# Fitting a minibinder to a helical patch on Endonuclease I

A threonine on a helix of the target is the landmark of this site, with two of the starting binder's helices meeting over it. Aromatic side chains, including a pair of tryptophans, share the surface with serines, asparagines and glutamates. The target is Endonuclease I from unclassified Gammaproteobacteria, possibly just one domain of it, and the binder is an 82-residue helical miniprotein.

Target sequence: MKDKYLLLAFSCFILSFTPVFGDGPVPDYDLIAAQVFWDKLYPFGGWTLYCGYRFEHDRKIKATEPVSIEHIYPTSEIIKQLHCGNRMRCRDSGNKKFARMEADMHNMYPVWSALVTFRNGSRFGYIDGEHWRFEDCDIEWQGGILEPRPLARGNVARAMLYMHEHYGLTLEPETVKTMVQWNKEDPTSNQEIERNDQIEAIQGNRNPFIDDPARAEKLLRSTDR

Starting binder: TLLERLMKKKGDRKLTPEEIEFILNFLDLNQGYSPEQLEEIRKALEKAPNVKEAYEAAKETIEALGFSTEELFNIMIFILMQ

This is the structural model for those sequences.
Amino acid sequence: MKDKYLLLAFSCFILSFTPVFGDGPVPDYDLIAAQVFWDKLYPFGGWTLYCGYRFEHDRKIKATEPVSIEHIYPTSEIIKQLHCGNRMRCRDSGNKKFARMEADMHNMYPVWSALVTFRNGSRFGYIDGEHWRFEDCDIEWQGGILEPRPLARGNVARAMLYMHEHYGLTLEPETVKTMVQWNKEDPTSNQEIERNDQIEAIQGNRNPFIDDPARAEKLLRSTDR
Amino acid sequence: TLLERLMKKKGDRKLTPEEIEFILNFLDLNQGYSPEQLEEIRKALEKAPNVKEAYEAAKETIEALGFSTEELFNIMIFILMQ
């Protein structure tokens, strides 16, 4: 059972306000990325997506390696598709679509900071053979293709497909095929469902690819029409 | 950190002009630098005799401009792992 409660501090009464997406107020990405994402989804630390490394409340692996937010559907690709130049120009134009896409926590995961930049210009895909590039982390990068560990593939797939369906962001046909396969190979976990619940409580919507295992495969069949 | 280990192994060489342009384009895409501020960062990167000193000089410049150094940290790892 989950009890909702208000924390009453000595100096003030704190009300929690869930950001509203869609036609409502534009979310504050800087607040979400600096505080809300970590405090609400990872208040006691957690495990990084790509490597499964434990990080503590201080956002560090083994007290040394930093953890960053990865946008699974890359912000650089969102900027390209919106034709808004760079992150600052996209925000300054009052671009409500960009603000919502940038701040959508369904697309945000904690990752070892060393790996964040490898999304730039890379595609998710399979890599032939085992080419471990990052010490003991089961992630491969070769020729502009990034292959995460098997246990991360479902999370990646469902985030990518969500951003594609929810915002109309493009995915290449080969990428759709791969994401559908990864969703099948790495089914949803209880932790992923709980994360979906928490994000819904904060921003008001669910990732439907987490709730409906068949949804990804329906995307493939619809491309025949 | 992984960056500290990479700098120890590979930090002695000089950044190429192509690498400097890649760094600046990445920073511009992800942060709100003015053209003048990007030029300050470029000069810090170009003046340094090696990658390790280029990183430290650019880090100091970015901090002085009031920006986060997280993007510089991330791109330097990528550069050194190529």

All structures and binding effects described here are predicted by computation, and none is measured at the bench.

At the start, binder helix 1 places L2 on target W112, while R5 forms salt bridges with target E65 and E135. Helix 2 sets F26 on that threonine, T117, and L29 against target S76, I79 and N86. Helix 5 contributes E70, F73, N74, I77, F78 and M81. Each variant is made from the best design so far, called the template, and is compared with it.

## 1. F78->L

Binder F78, on helix 5, rests against target T117, F118 and W141. With leucine here the variant ranks worse, so the template keeps phenylalanine. L78 still meets T117 and F118 but loses W141, which suggests that the larger ring is needed to span this aromatic patch.

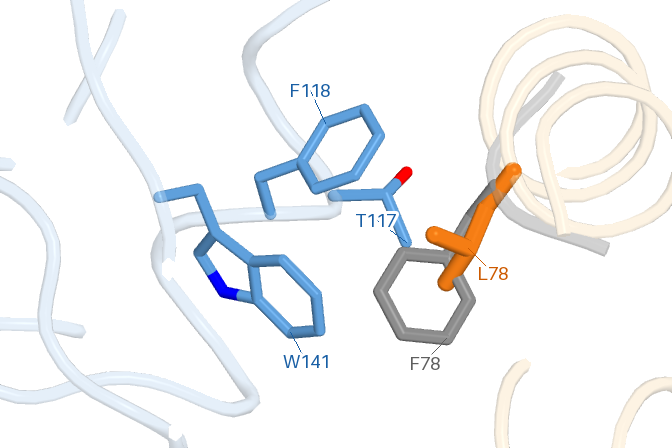
F78->L beside target T117, F118 and W141, with the old side chain gray, the new one orange and target residues blue. Throughout, dashed lines are the polar contacts of just the one model drawn; the text counts only contacts that most of the models share.

## 2. Q31->N

Q31 lies in a binder loop and only grazes target M88. Shortening it to asparagine leaves the ranking about the same, and the change is not kept. N31 brushes target N86 and M88, so neither amide appears engaged enough for its length to matter.

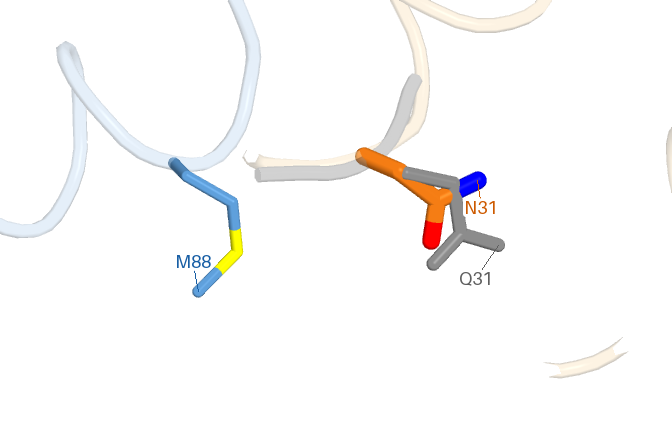
Q31->N with target M88.

## 3. A48->S

This change adds a hydroxyl to binder A48, a loop residue with no lasting contact with the target. Predicted binding is essentially unchanged, and the template stands. S48 also stays clear of the target. Elsewhere, binder T1 settles on target T64 and binder F73 on target S113, without evident benefit.

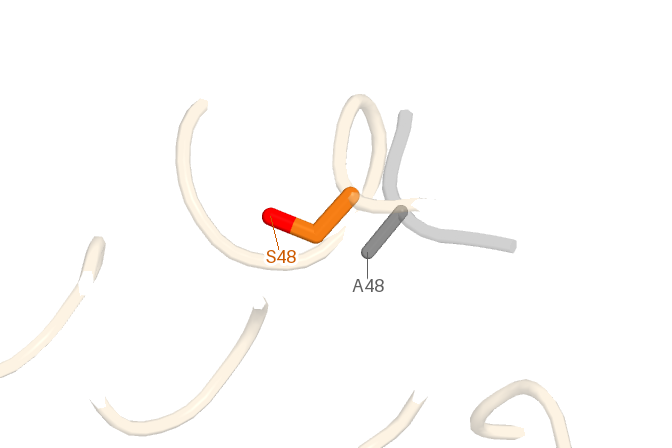
A48->S, with no target residue near enough to draw.

## 4. F26->R

On binder helix 2, the ring of F26 lies against target T117. Replacing it with arginine is predicted to boost binding, and this variant becomes the template.

R26 runs alongside target N120 and hydrogen-bonds to its backbone. Binder F22 takes up the contact with T117, while binder D28 loses its backbone hydrogen bond to target N86. A flexible polar side chain may suit the N120 loop better, while leaving T117 available to F22, one helical turn away.

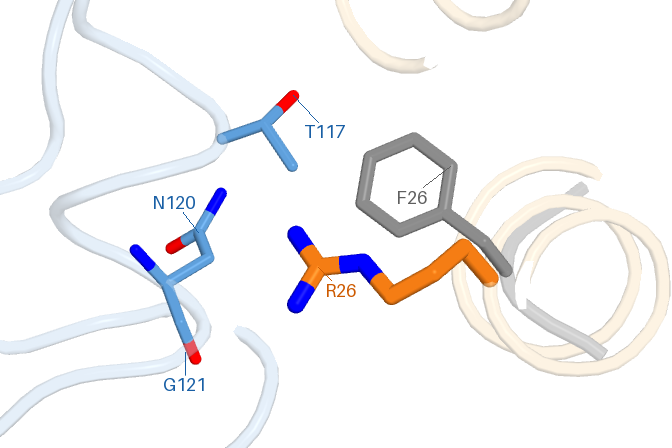
F26->R near target T117, N120 and G121.

## 5. E70->Q

Binder E70, on helix 5, hydrogen-bonds to target S68, and glutamine keeps its shape while removing the charge. The variant is superior by the score and is carried forward. Yet Q70 loses the hydrogen bond and only skims target P66, S68 and S113. The contacts do not explain the gain.

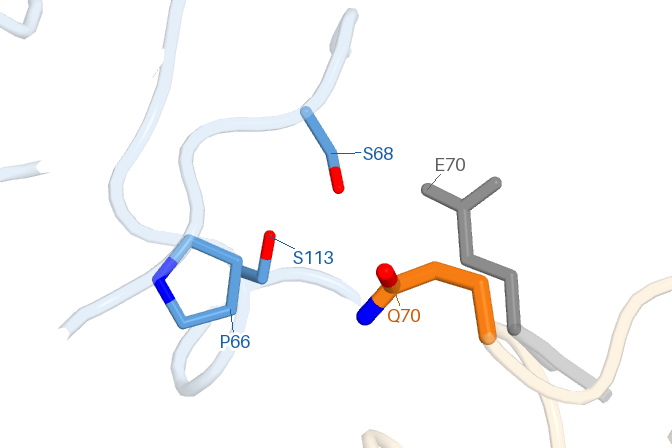
E70->Q with target P66, S68 and S113.

## 6. N74->Q

A turn further along helix 5, binder N74 touches target S113 and hydrogen-bonds through its backbone to target T117. Lengthening it to glutamine is expected to enhance affinity, so Q74 joins the template.

Q74 retains both interactions, reaches target V116 and hydrogen-bonds to target S68. Binder Q70 now bonds to S68 as well. The extra methylene probably brings the amide within range of the serine while laying more side chain against the target helix.

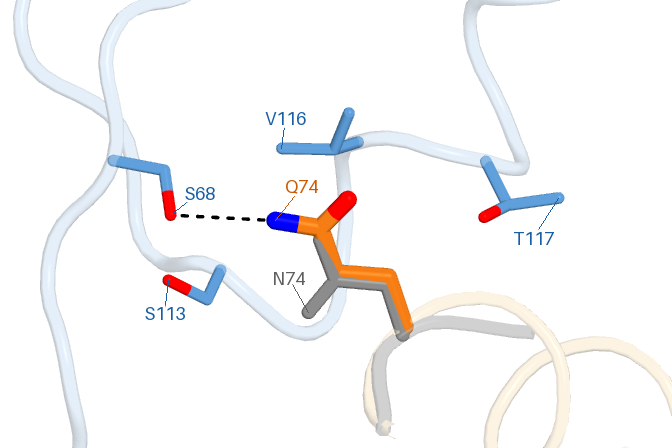
N74->Q among target S68, S113, V116 and T117.

## 7. D28->P and Q74->D

Binder D28, on helix 2, makes only glancing contact with target N86, whereas binder Q74 engages target S68, S113, V116 and T117. With proline at 28 and aspartate at 74, the variant is far less likely to bind, by the model. Neither change is kept.

The binder can no longer be placed reliably, so there are no new contacts to inspect. Proline could distort the backbone next to binder L29, and aspartate is shorter than glutamine, charged, and lacks a side-chain hydrogen-bond donor. Either change, or both, could be responsible.

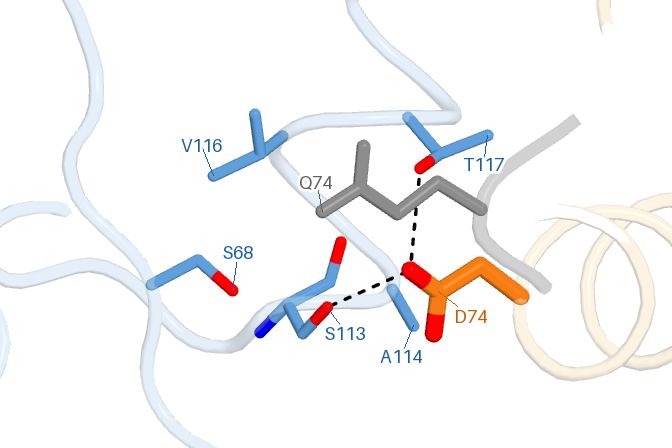
Q74->D with target S68, S113, A114, V116 and T117.

## 8. R26->M

In the current template, binder R26 leans on target N120, though the earlier hydrogen bond is no longer evident. Methionine, long but uncharged, ranks about level with it, and arginine stays. M26 lies against N120 too, which implies that the positive charge is dispensable.

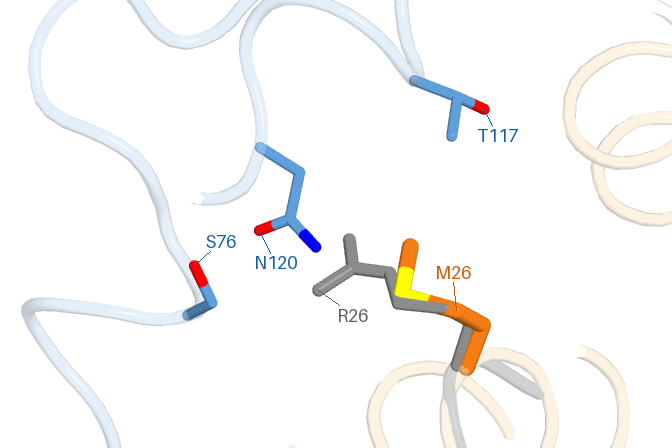
R26->M near target S76, T117 and N120.

## 9. R26->V

Valine puts a short, branched side chain where binder R26 meets target N120. Expected affinity hardly moves, and the template is unchanged. V26 only just reaches N120, so close packing there seems to count for little. The earlier gain at this position may owe more to removing phenylalanine than to adding arginine.

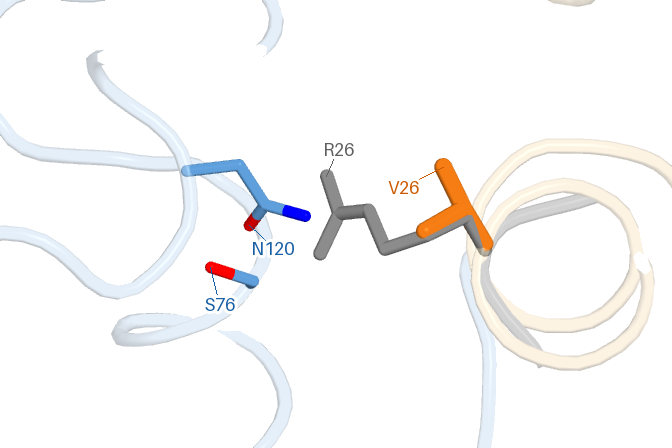
R26->V with target S76 and N120.

## 10. R26->Y

Here binder R26, resting on target N120, gives way to the ring and hydroxyl of tyrosine. The variant ranks far worse and is set aside.

Y26 touches N120 and both packs against and hydrogen-bonds to target T117. However, binder F22 loses T117, and binder Q70 loses its hydrogen bond to target S68. Like the original phenylalanine, tyrosine occupies the threonine, and it may gain that local fit at the expense of the wider interface.

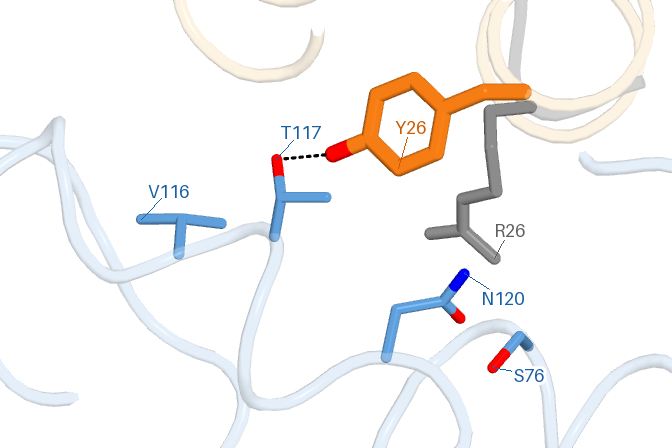
R26->Y among target S76, V116, T117 and N120.

## 11. L2->F

Near the start of helix 1, binder L2 sits on target W112 and makes a backbone hydrogen bond to target E65. Phenylalanine makes the design more likely to bind, by the model, and enters the template.

F2 preserves those interactions and extends to target A114 and E135, while binder M81 picks up target R133. The broad ring plausibly covers the surface around the tryptophan more completely than leucine can.

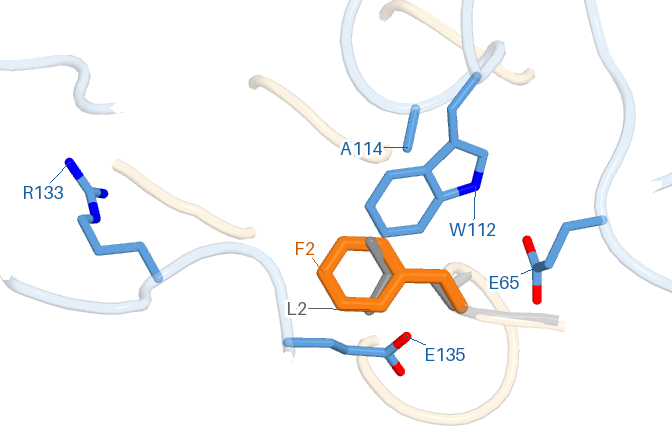
L2->F with target E65, W112, A114, R133 and E135.

## 12. R26->Y and Y33->F

Tyrosine replaces binder R26, which contacts target N120, and phenylalanine replaces binder Y33, a loop residue with no stable target contact. Together they are predicted to diminish binding, and the template takes neither.

Y26 again lies on target T117 and hydrogen-bonds to it, F33 stays off the target, and binder Q74 loses target S113. Tyrosine at 26 is the likelier cause, given its effect alone in variant 10, although this pair does not separate the two changes.

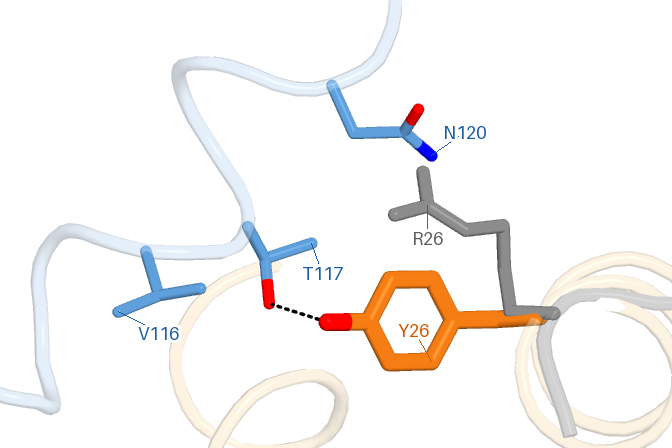
R26->Y beside target V116, T117 and N120.

## 13. Y33->F and Q70->E

This variant removes the hydroxyl from binder Y33, still without a steady target partner, and restores glutamate at binder position 70, where glutamine hydrogen-bonds to target S68. It ranks better, and both changes are carried forward.

E70 keeps the bond to S68, F33 makes no persistent target contact, and binder L29 regains its packing against target N86. Neither change can take the credit alone, and the contacts offer little explanation. Glutamine is preferred in variant 5, but the template has since acquired Q74 and F2, so the preference at 70 may depend on its surroundings.

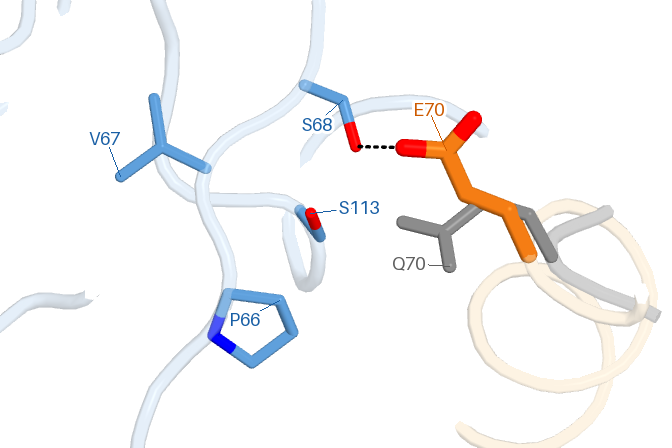
Q70->E near target P66, V67, S68 and S113.

## 14. R26->Y

With F33 and E70 in the template, binder R26 still rests on target N120, and tyrosine is now the only change. The result is inferior by the score, so arginine remains.

Y26 sits on target T117 instead of N120. Binder F22 loses T117, and binder Q74 loses target S113. The contacts lost differ among the tyrosine variants, but each has the ring on T117 and gives up a helix 5 interaction. A ring here seems to disturb how the two binder helices share the site.

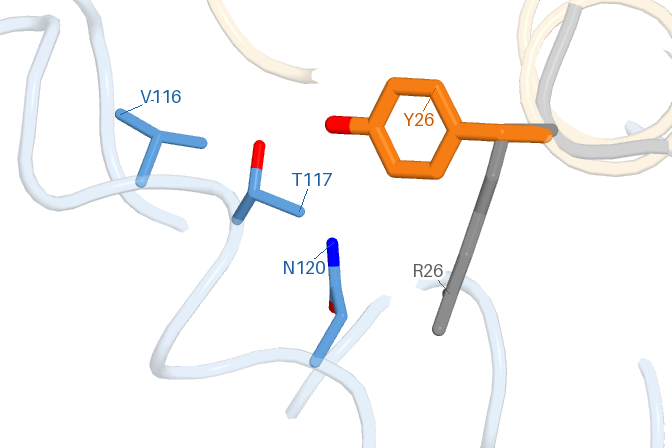
R26->Y with target V116, T117 and N120.

## 15. F73->Y

Binder F73, on helix 5, lies across target P66 and S113. Adding a hydroxyl has no appreciable effect on predicted binding, and phenylalanine is retained. Y73 touches the same residues, and binder T1 gains a contact with target T64. The shared ring presumably does the work.

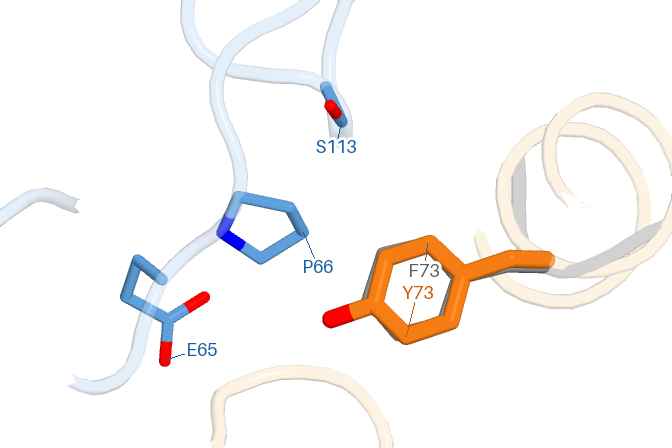
F73->Y beside target E65, P66 and S113.

## 16. F2->D

Binder F2 covers target W112, A114 and E135, with its backbone bonded to target E65. Aspartate is expected to reduce affinity sharply, and the template keeps F2. No dependable bound arrangement emerges, so the reason must be inferred from chemistry: the change removes the ring from the tryptophan and introduces a negative charge near two glutamates.

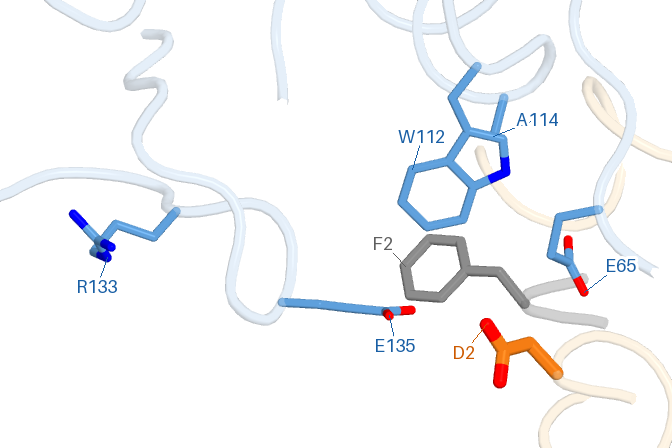
F2->D with target E65, W112, A114, R133 and E135.

## 17. K47->N

K47, on binder helix 3, has no sustained contact with the target. The asparagine variant ranks about the same and is not adopted. N47 finds no regular partner either, consistent with a position that contributes little to recognition.

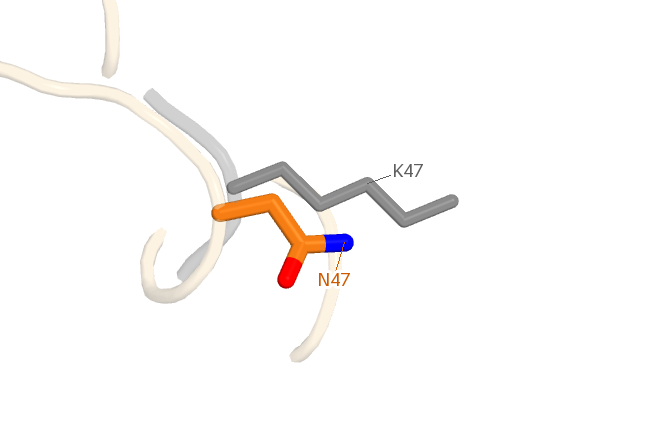
K47->N, with no target residue within drawing range.

## The final design and what the target wants

The best design overall is variant 13, which ranks far better than the start and has a confidently predicted interface. It carries L2->F, F26->R, Y33->F and N74->Q, with position 70 back at its original glutamate.

Final binder: TFLERLMKKKGDRKLTPEEIEFILNRLDLNQGFSPEQLEEIRKALEKAPNVKEAYEAAKETIEALGFSTEELFQIMIFILMQ

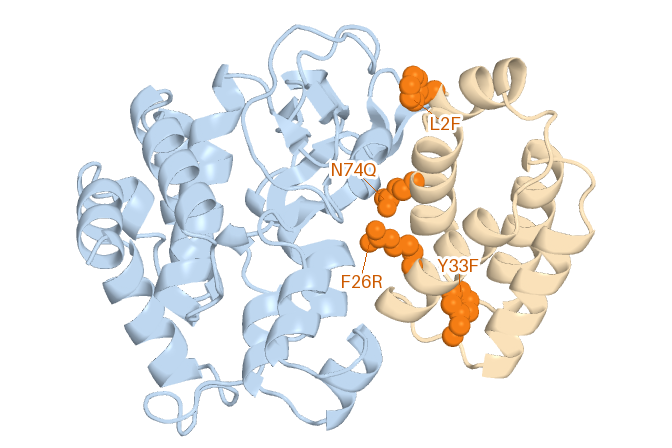
The final complex, with the target pale blue, the binder pale orange and side chains that differ from the start as orange spheres.

The predictions favor aromatic rings against the target's tryptophans: binder F2 on W112, and binder F78 on W141, F118 and T117. Leucine does less well at both positions. At binder position 74 they favor glutamine, long enough to bond to target S68 while lying along S113 and V116. Either phenylalanine or tyrosine serves at 73. Both glutamate and glutamine at 70 can bond to S68, with no general preference established.

At binder position 26, the predictions favor a non-aromatic side chain that leaves target T117 to binder F22, and arginine, methionine and valine do about equally well. The modelled interface also includes binder R5 paired with target E135, L29 on target S76, I79 and N86, I77 on target A114, and M81 on target F118, R133 and F134. These positions, like F22, are never varied, so their preferences remain open.

The changes to avoid, by the model, are phenylalanine or tyrosine at binder position 26, aspartate at 2, and the combination of proline at 28 with aspartate at 74. The single changes at the peripheral positions 31, 47 and 48 make little difference to predicted binding.